Redesigning a two-helix minibinder against a DUF4411 family protein

The target was a DUF4411 family protein from Bacteroidota, and the sequence used may be only one domain of it. DUF stands for "domain of unknown function".

Target sequence: MIVVIDTSSLLSLVRYYLPFDKKTILFEAIKSKIANGEILVIDKIIEECNYTSKGIVVTTLTFLADKTFNKTNKLPLNTEFLLPPAPAKFLRLVDNQFVIGVQKNRLTEIQYDSVKNDFMNSADVKLILTSLTLQRDNPDKEILLVTEETEFSNDNKVFKKIPAMCSLLGIKTINIQQLIKKLDGINFEIN

The site combined helical and loop segments of the target. Arg15, Tyr16 and Tyr17 sat on one helical stretch, and Gln177, Ile180, Lys181 and Lys182 on another. Loops supplied Phe20, Lys54, Asn175, Leu183, Ile186, Phe188, Ile190 and Asn191. The surface was therefore mixed: aromatic and aliphatic side chains lay beside several positive charges.

The binder was a minibinder of 64 residues, with two helices that matter here. The starting design could not be placed on the target with any confidence.

Starting binder sequence: MSKKSKKSKKKRREEKQERIQKLYLLRAAIALREAEKKGPLTKNEKLDIMQEELKKVLALFAGE

Predicted starting complex, target first:
Amino acid sequence: MIVVIDTSSLLSLVRYYLPFDKKTILFEAIKSKIANGEILVIDKIIEECNYTSKGIVVTTLTFLADKTFNKTNKLPLNTEFLLPPAPAKFLRLVDNQFVIGVQKNRLTEIQYDSVKNDFMNSADVKLILTSLTLQRDNPDKEILLVTEETEFSNDNKVFKKIPAMCSLLGIKTINIQQLIKKLDGINFEIN
Amino acid sequence: MSKKSKKSKKKRREEKQERIQKLYLLRAAIALREAEKKGPLTKNEKLDIMQEELKKVLALFAGE
């Protein structure tokens, strides 16, 4: 099993689960799985964590900012030049299946191309491209994208959110609770 | 000081207080379930309560 984790799940982990981890069992399990490549944190997610909620993810999971830890474990995963396994097919999905037609119709062709370029470089797309690459390169392993995102949203977004795109691509998503359930030996204290 | 800076500090303080309140509600929900069970909850039971309480809070904000 290899998982790719997004910012929402890391925020939920540090805000709501780690305060009950008095023996640091969950913390050390997460640290160990990030170190050995079972939980992948991409560069775009580290960037988001630095700017979200005063950096609570990085100030809690301090090893994500540790130069020695990152160098030893080749972290974060660089997605700058990451391409989809089938680039032409992926671009057709973006234009025809990931787009929300009502929102696209409000844009000029130049505006749409600008929004699409930003989308292609977004954390959401890089998480998806990472997951697709892992599925191709690890056909005998379960690949999961860990997110708290849901399909109920009032956003005026031009493109669909992670759960809808993953459903179209055959990428399984789980939330942070489901990830923690897959970890053994975790014990929470209420005090 | 700019208006933008003052509003950002107020919003961050409110978000911190809201997070602290959510943690107290989670603690209270777990304690009530342990009293009903007359014993400690398992890891999975605690995780289910945490997720249920988070869903309630998210639904409340989405319904604004």
């Amino acid at each position: 099993m290899i998982v790719v984790i997004d910012t929402s799940s890391l925020l939920s982990l540090v805000r709501y689960y780690l305060p009950f981890d008095k023996k640091t069992i969950l913390f050390e399990a997460i640290k160990s799985k990030i170190a050995n490549g079972e939980i992948l944190v991409i560069d775009k997610i580290i960037e988001e964590c630095n700017y979200t909620s005063k950096g609570i993810v990085v100030t809690t999971l301090t090893f994500l900012a540790d130069k020695t830890f990152n160098k030893t474990n080749k972290l974060p995963l660089n997605t700058e030049f990451l391409l989809p396994p089938a680039p032409a097919k992926f671009l057709r999905l973006v234009d025809n299946q990931f787009v929300i037609g009502v929102q696209k119709n409000r844009l000029t062709e130049i505006q749409y191309d600008s929004v699409k370029n930003d989308f292609m470089n977004s954390a959401d797309v890089k998480l998806i491209l990472t997951s697709l690459t892992l599925q191709r390169d690890n056909p005998d392993k379960e690949i999961l994208l860990v997110t708290e995102e849901t399909e109920f949203s009032n956003d005026n977004k031009v493109f669909k959110k992670i759960p809808a795109m993953c459903s179209l691509l055959g990428i399984k998503t789980i939330n942070i609770q489901q990830l923690i359930k897959k970890l053994d030996g975790i014990n929470f204290e209420i005090n | 000081m700019s208006k933008k800076s003052k509003k950002s500090k107020k919003k961050r303080r409110e978000e911190k207080q809201e997070r602290i309140q959510k943690l107290y509600l989670l603690r209270a929900a777990i304690a009530l379930r342990e009293a009903e069970k007359k014993g400690p909850l398992t890891k999975n039971e605690k995780l289910d309560i945490m997720q249920e309480e988070l869903k309630k809070v998210l639904a409340l904000f989405a319904g604004e």

Both the complexes and the verdicts on binding were computed from models; nothing here was measured. Each design below carried one mutation on top of the running best, which at first was the starting design.

1. Next to the running best, the N44D variant was predicted to bind the target worse, so the starting design stayed in place. Residue 44 lay on the binder's second helix. The mutation swapped a neutral amide for a negatively charged carboxylate of similar size. Neither version settled into a reliable position on the target, so there were no contacts to compare and the result went unexplained. A negative charge might have been expected to suit a site with several lysines, but the prediction did not bear that out.

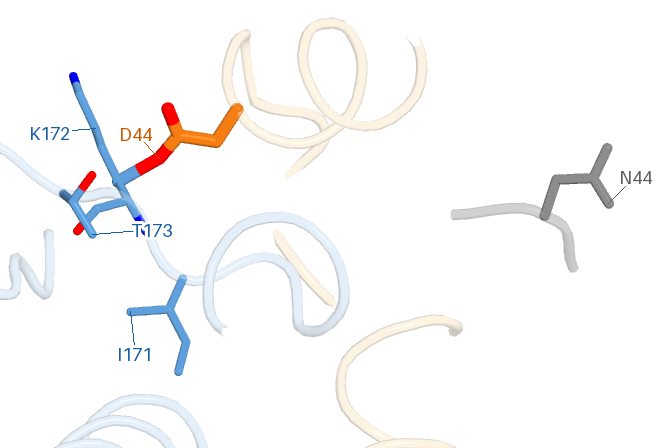
Close-up of N44D, with the old side chain gray, the new one orange and target residues Ile171, Lys172 and Thr173 blue; the old binder is laid onto the new pose. Here and below, any dashes link polar atoms that lie close in one sampled model; some don't hold up in repeat predictions, and the text doesn't count them.

2. The L25N mutation was predicted to boost affinity for the target, and the variant became the running best. Residue 25 sat on the first helix, where a greasy leucine gave way to a polar asparagine. The new complex could be modelled with confidence, unlike the old one, yet Asn25 itself made no lasting contact with the target. Any benefit was therefore probably indirect. A polar side chain is generally more comfortable than leucine where it faces water, but the contacts could not confirm that this was the cause.

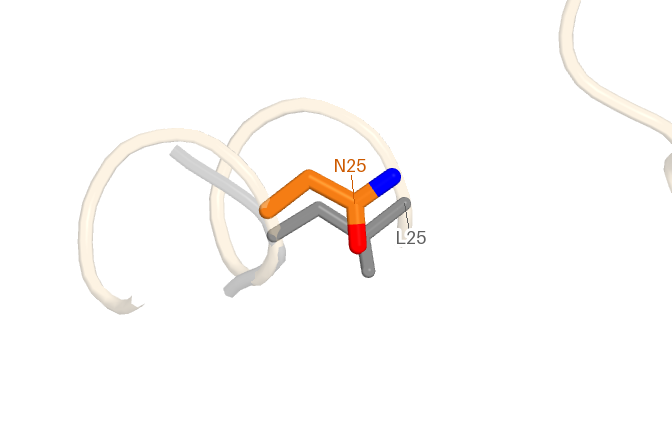
Close-up of L25N, with no target residue close enough to be drawn.

3. By the model's reckoning, the D48E variant was a far weaker binder than the running best, and it was set aside. Asp48, on the second helix, had hydrogen-bonded to the target's Gln177 and formed a salt bridge with its Lys181. Glutamate keeps the negative charge but has a longer side chain, and with it the model no longer found a dependable pose. Since the charge was unchanged, the extra length was the likelier problem.

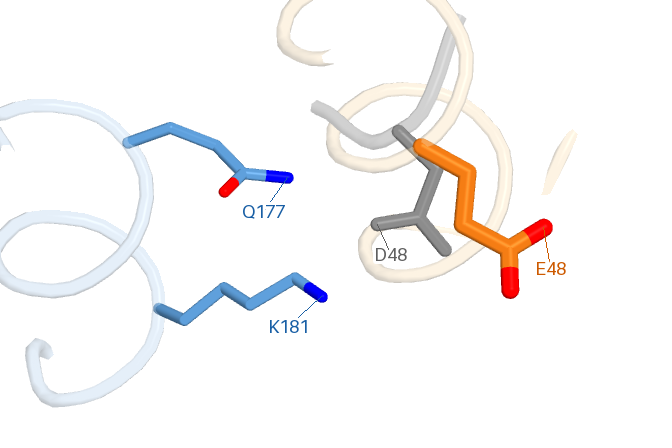
Close-up of D48E beside target residues Gln177 and Lys181, with the variant laid onto the earlier design's pose.

4. Next to the running best, the L26I variant was predicted to bind the target far better, and it was carried forward. Leu26, on the first helix, had rested against the target's Tyr16 and Phe20; Ile26 kept only the contact with Phe20. Elsewhere, the binder's Arg19 gained a hydrogen bond to the backbone of Val14, and Arg12 came to lie against Lys54, despite their like charges. Leucine and isoleucine are equally greasy and differ only in shape, so the branching of isoleucine may have let the helix sit better. The contacts themselves did not account for so large a predicted gain.

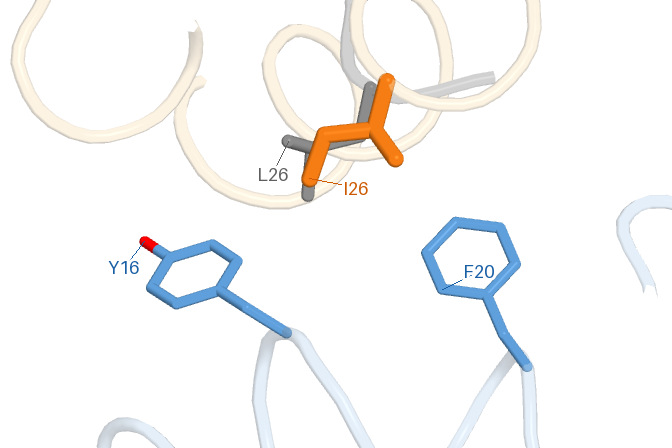
Close-up of L26I beside target residues Tyr16 and Phe20.

5. The A31T mutation was predicted to spare affinity for the target, leaving it about level with the running best, which was kept. Ala31, on the first helix, made only marginal contact with the target's Ile190, and Thr31 did the same. Threonine is somewhat larger and adds a hydroxyl group, but at a position touching the target so lightly, neither change seemed to matter.

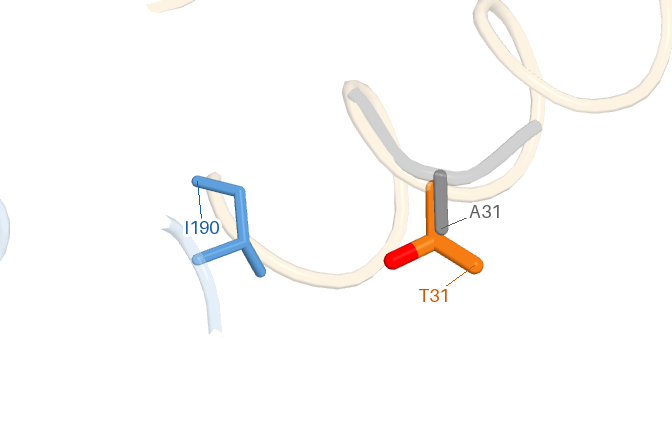
Close-up of A31T beside target residue Ile190.

6. By the model's reckoning, the K46R variant was a far weaker binder than the running best, and it was not adopted. Lys46, on the second helix, had used its side chain to hydrogen-bond to the backbone of the target's Phe188 while also lying against that residue. Arg46 kept both interactions and added contact with Ile190, and the binder's Gln51 gained a hydrogen bond to Tyr17. Against that, Arg19 lost its bond to the backbone of Val14, and Arg27 lost both its bond to the backbone of Ile190 and its packing there. The positive charge was retained, so arginine's greater bulk may have disturbed the neighbouring contacts.

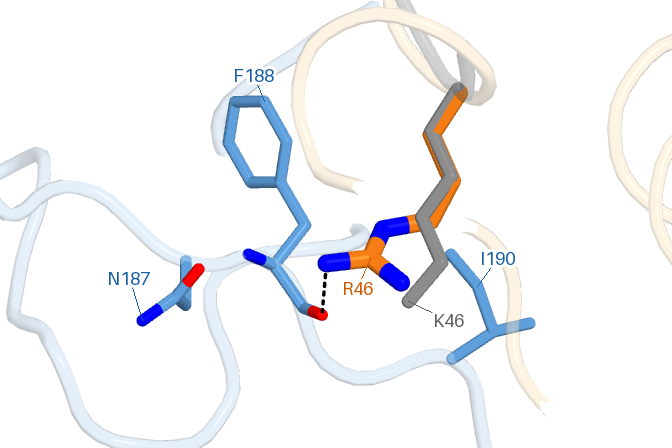
Close-up of K46R beside target residues Asn187, Phe188 and Ile190.

7. Next to the running best, the R27A variant was predicted to bind the target about equally well, and the running best stood. Arg27, on the first helix, had lain against the target's Phe20 and Ile190 and hydrogen-bonded to the backbone of Ile190. Ala27 was too short to keep any of this. The binder shifted, however: Gln17 now met Arg15 and hydrogen-bonded to Tyr16, and Gln21 bonded to the backbone of Arg15, while the earlier contacts of Arg12 and Arg19 disappeared. The new polar contacts may have made up for those lost.

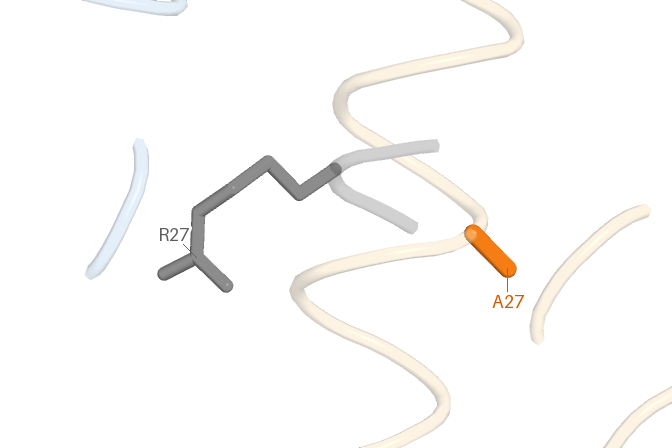
Close-up of R27A, with the old binder laid onto the new pose and no target residue close enough to be drawn.

8. The L23D mutation was predicted to compromise affinity for the target severely, and it was dropped. Leu23, on the first helix, had nestled against the target's Tyr16, Pro19 and Phe20. With Asp23 the model gave no trustworthy placement. A charged side chain is a poor match for such a largely nonpolar pocket, which is the probable reason.

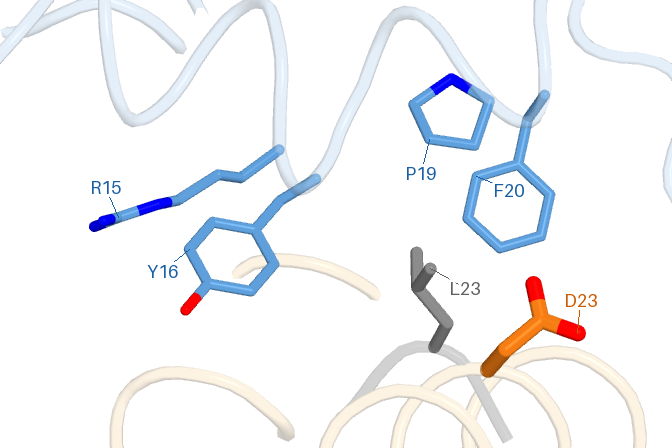
Close-up of L23D beside target residues Arg15, Tyr16, Pro19 and Phe20.

9. By the model's reckoning, the D48I variant was about as good a binder as the running best, which remained unchanged. Ile48 could not replace Asp48's hydrogen bond to the target's Gln177 or its salt bridge with Lys181, and it only grazed Gln177. The binder shifted again: Gln17 and Gln21 reached Arg15, Gln17 also hydrogen-bonded to Tyr16, and the contacts of Arg12 and Arg19 were lost. The new contacts may have offset the missing salt bridge, which suggests that the charge at 48 was useful but not essential.

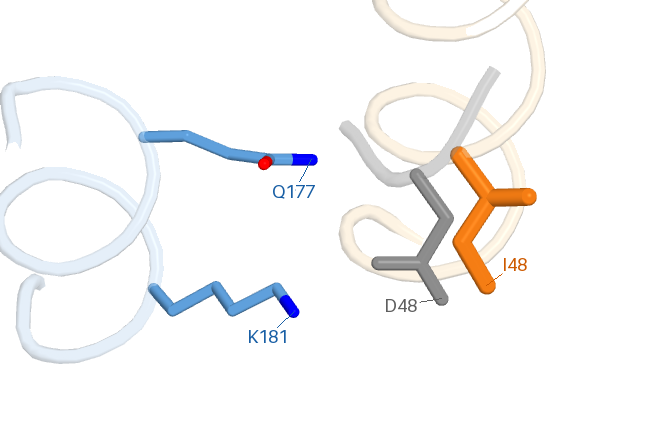
Close-up of D48I beside target residues Gln177 and Lys181.

10. Next to the running best, the R12S variant was predicted to bind the target about equally well, and it was not carried forward. Arg12, on the first helix, had lain along the target's Lys54, a contact between two positive charges. Ser12 gave up that packing but hydrogen-bonded to Lys54 instead. Losing the packing and easing the repulsion may have roughly cancelled out.

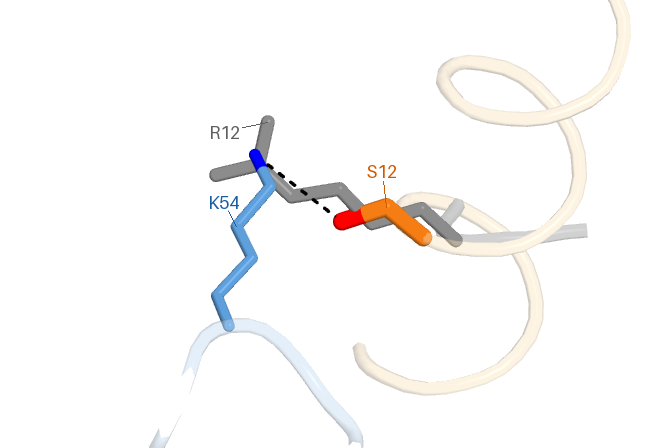
Close-up of R12S beside target residue Lys54.

11. The Q51A mutation was predicted to spare affinity for the target, with no clear difference from the running best, which was retained. Gln51, on the second helix, had rested against the target's Gln177, and the much smaller Ala51 still did. The amide group therefore seemed to contribute little here.

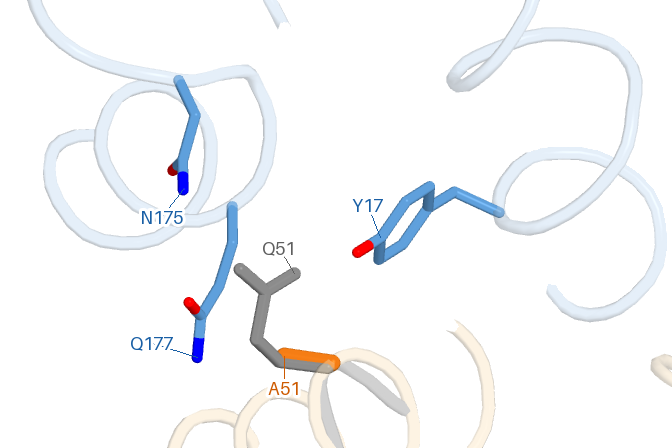
Close-up of Q51A beside target residues Tyr17, Asn175 and Gln177.

12. By the model's reckoning, the L23F variant was about as good a binder as the running best, and the running best was kept. Phe23 did not hold Leu23's contacts with the target's Tyr16, Pro19 and Phe20. Instead the binder moved, bringing Gln17 and Gln21 against Arg15, with Gln21 also hydrogen-bonding to the backbone of Arg15; Arg12 and Arg19 lost their contacts. Phenylalanine is greasy like leucine but bulkier, so it may have been tolerated only because the binder could shift. Unlike aspartate, it placed no charge near the nonpolar pocket.

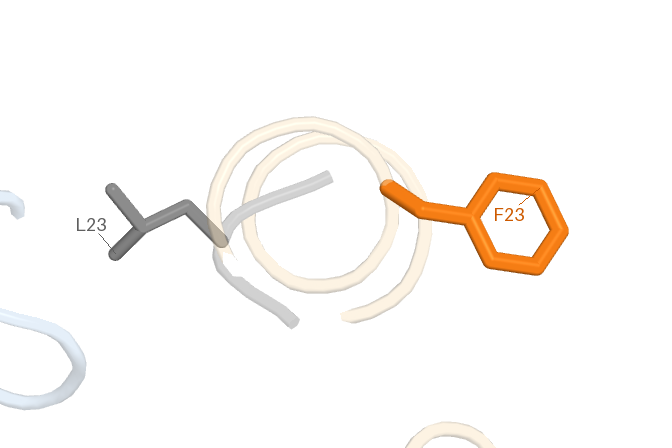
Close-up of L23F, with the old binder laid onto the new pose and no target residue close enough to be drawn.

13. Next to the running best, the L47E variant was predicted to bind the target far worse, and it was rejected. Leu47, on the second helix, had touched five target residues: Tyr17, Gln177, Ile180, Lys181 and Phe188. With Glu47 no pose could be trusted. Although Lys181 was nearby, the likely cost was placing a charge among mostly nonpolar neighbours.

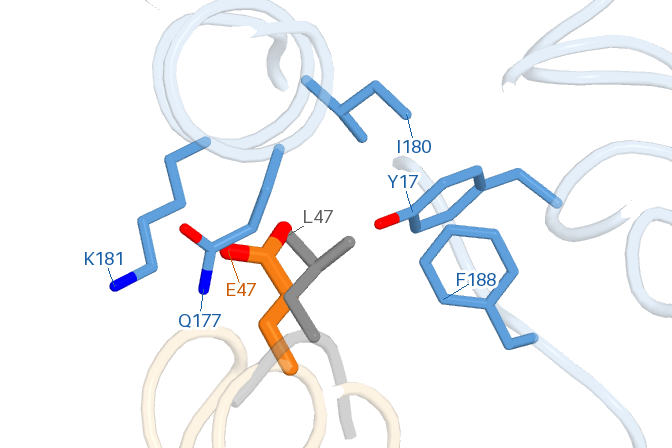
Close-up of L47E beside target residues Tyr17, Gln177, Ile180, Lys181 and Phe188, with the variant laid onto the earlier design's pose.

14. The K46A mutation was predicted to boost affinity for the target, and this variant became the running best. Ala46 could not make Lys46's hydrogen bond to the backbone of the target's Phe188, but it still lay against that residue. The binder shifted, so that Gln17 met Arg15 and Tyr16 and Gln21 bonded to the backbone of Arg15, at the expense of Arg12 and Arg19. R27A had brought the same new contacts without a predicted gain, so they were not a sufficient explanation. A small side chain may simply have fitted better beside Phe188, in keeping with the poor prediction for the bulkier arginine.

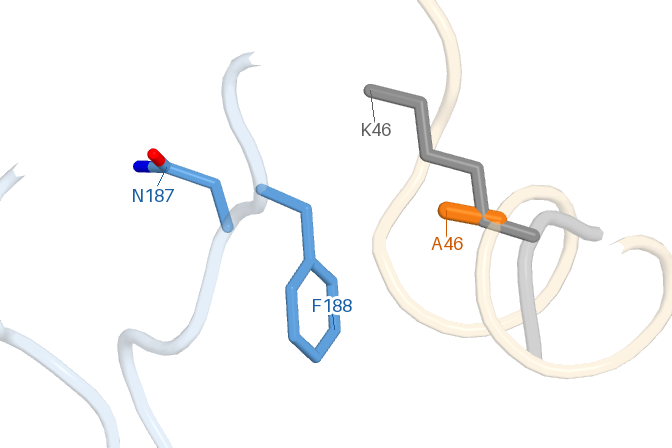
Close-up of K46A beside target residues Asn187 and Phe188.

15. By the model's reckoning, the Q51L variant was a far weaker binder than the running best, and it went no further. Gln51 had again been resting against the target's Gln177; with Leu51 the pose became unreliable. Alanine, also nonpolar, had been tolerated here, so lost polarity alone was an unlikely cause. A bulky greasy side chain beside the polar Gln177 was the more probable one.

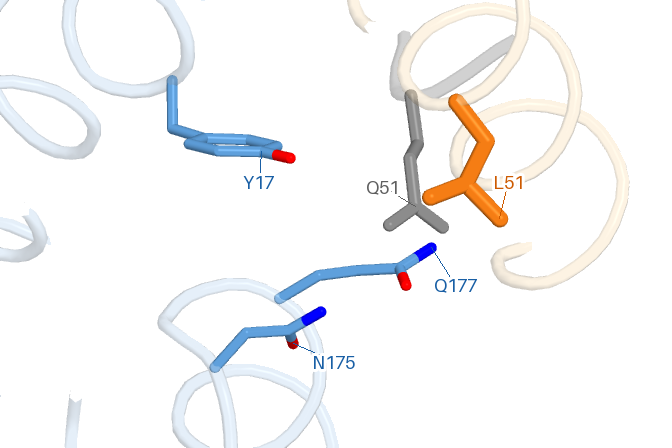
Close-up of Q51L beside target residues Tyr17, Asn175 and Gln177, with the variant laid onto the earlier design's pose.

16. Next to the running best, the L32E variant was predicted to bind the target worse, and the running best held. Leu32, on the first helix, had packed against the target's Phe20 and Ile190, whereas Glu32 held no lasting contact. The binder shifted, and Arg19 gained contacts with Arg15 and the backbone of Val14 while Gln17 and Gln21 lost theirs. A charge was probably a poor substitute for a greasy side chain facing Phe20 and Ile190.

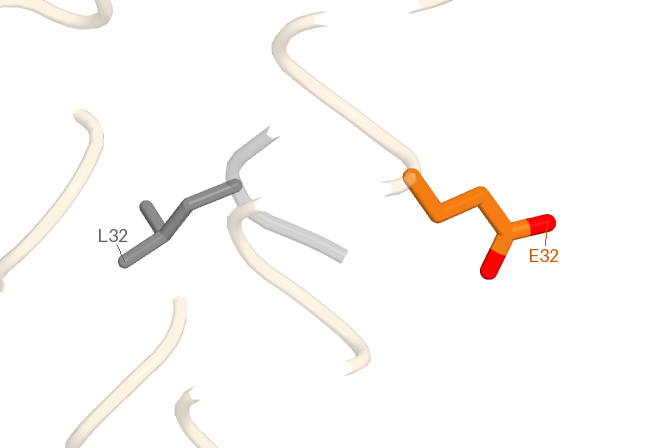
Close-up of L32E, with the old binder laid onto the new pose and no target residue close enough to be drawn.

The overall best was the design carrying L25N, L26I and K46A. It was predicted to bind far better than the starting design, and its modelled interface was a confident one.

Final binder sequence: MSKKSKKSKKKRREEKQERIQKLYNIRAAIALREAEKKGPLTKNEALDIMQEELKKVLALFAGE

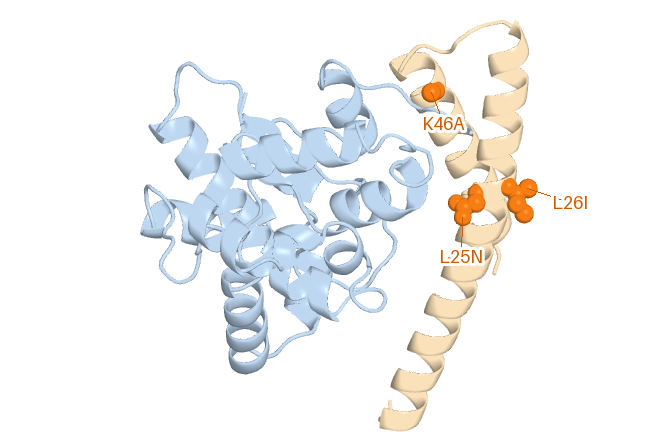
The whole final complex, with the target pale blue, the binder pale orange and the side chains that differ from the start shown as orange spheres.

What this target wants, as far as the predictions go, is a greasy core with polar contacts around it. Leu47 was the busiest position, meeting Tyr17, Gln177, Ile180, Lys181 and Phe188, and the predictions favored keeping it nonpolar. Leu32, against Phe20 and Ile190, called for the same, as did position 23, where leucine or phenylalanine was acceptable but aspartate was not. Position 26 favored isoleucine over leucine, for reasons the contacts only partly showed.

Size mattered on the second helix. Position 46, beside Phe188, favored alanine over lysine, and lysine over arginine. Position 51, beside Gln177, accepted glutamine or alanine but not leucine. Position 48 accepted aspartate, which paired with Lys181, or isoleucine with a shifted pose, but not the longer glutamate.

Other contacts in the final model were never tested by mutation: Tyr24 against Tyr16 and Phe20, Met50 against Tyr17, Phe20 and Phe188, and Lys43 hydrogen-bonding to the backbones of Ile180, Lys181 and Leu183. They are sensible to preserve until tested. Positions 12, 27 and 31 tolerated change, though they were examined before K46A was in place. Asparagine was favored at 25, and over aspartate at 44, without a structural explanation, so those two preferences deserve the least confidence as general rules.

The main things to avoid were charges facing Tyr16, Phe20, Phe188 or Ile190, and extra bulk at positions 46 and 51.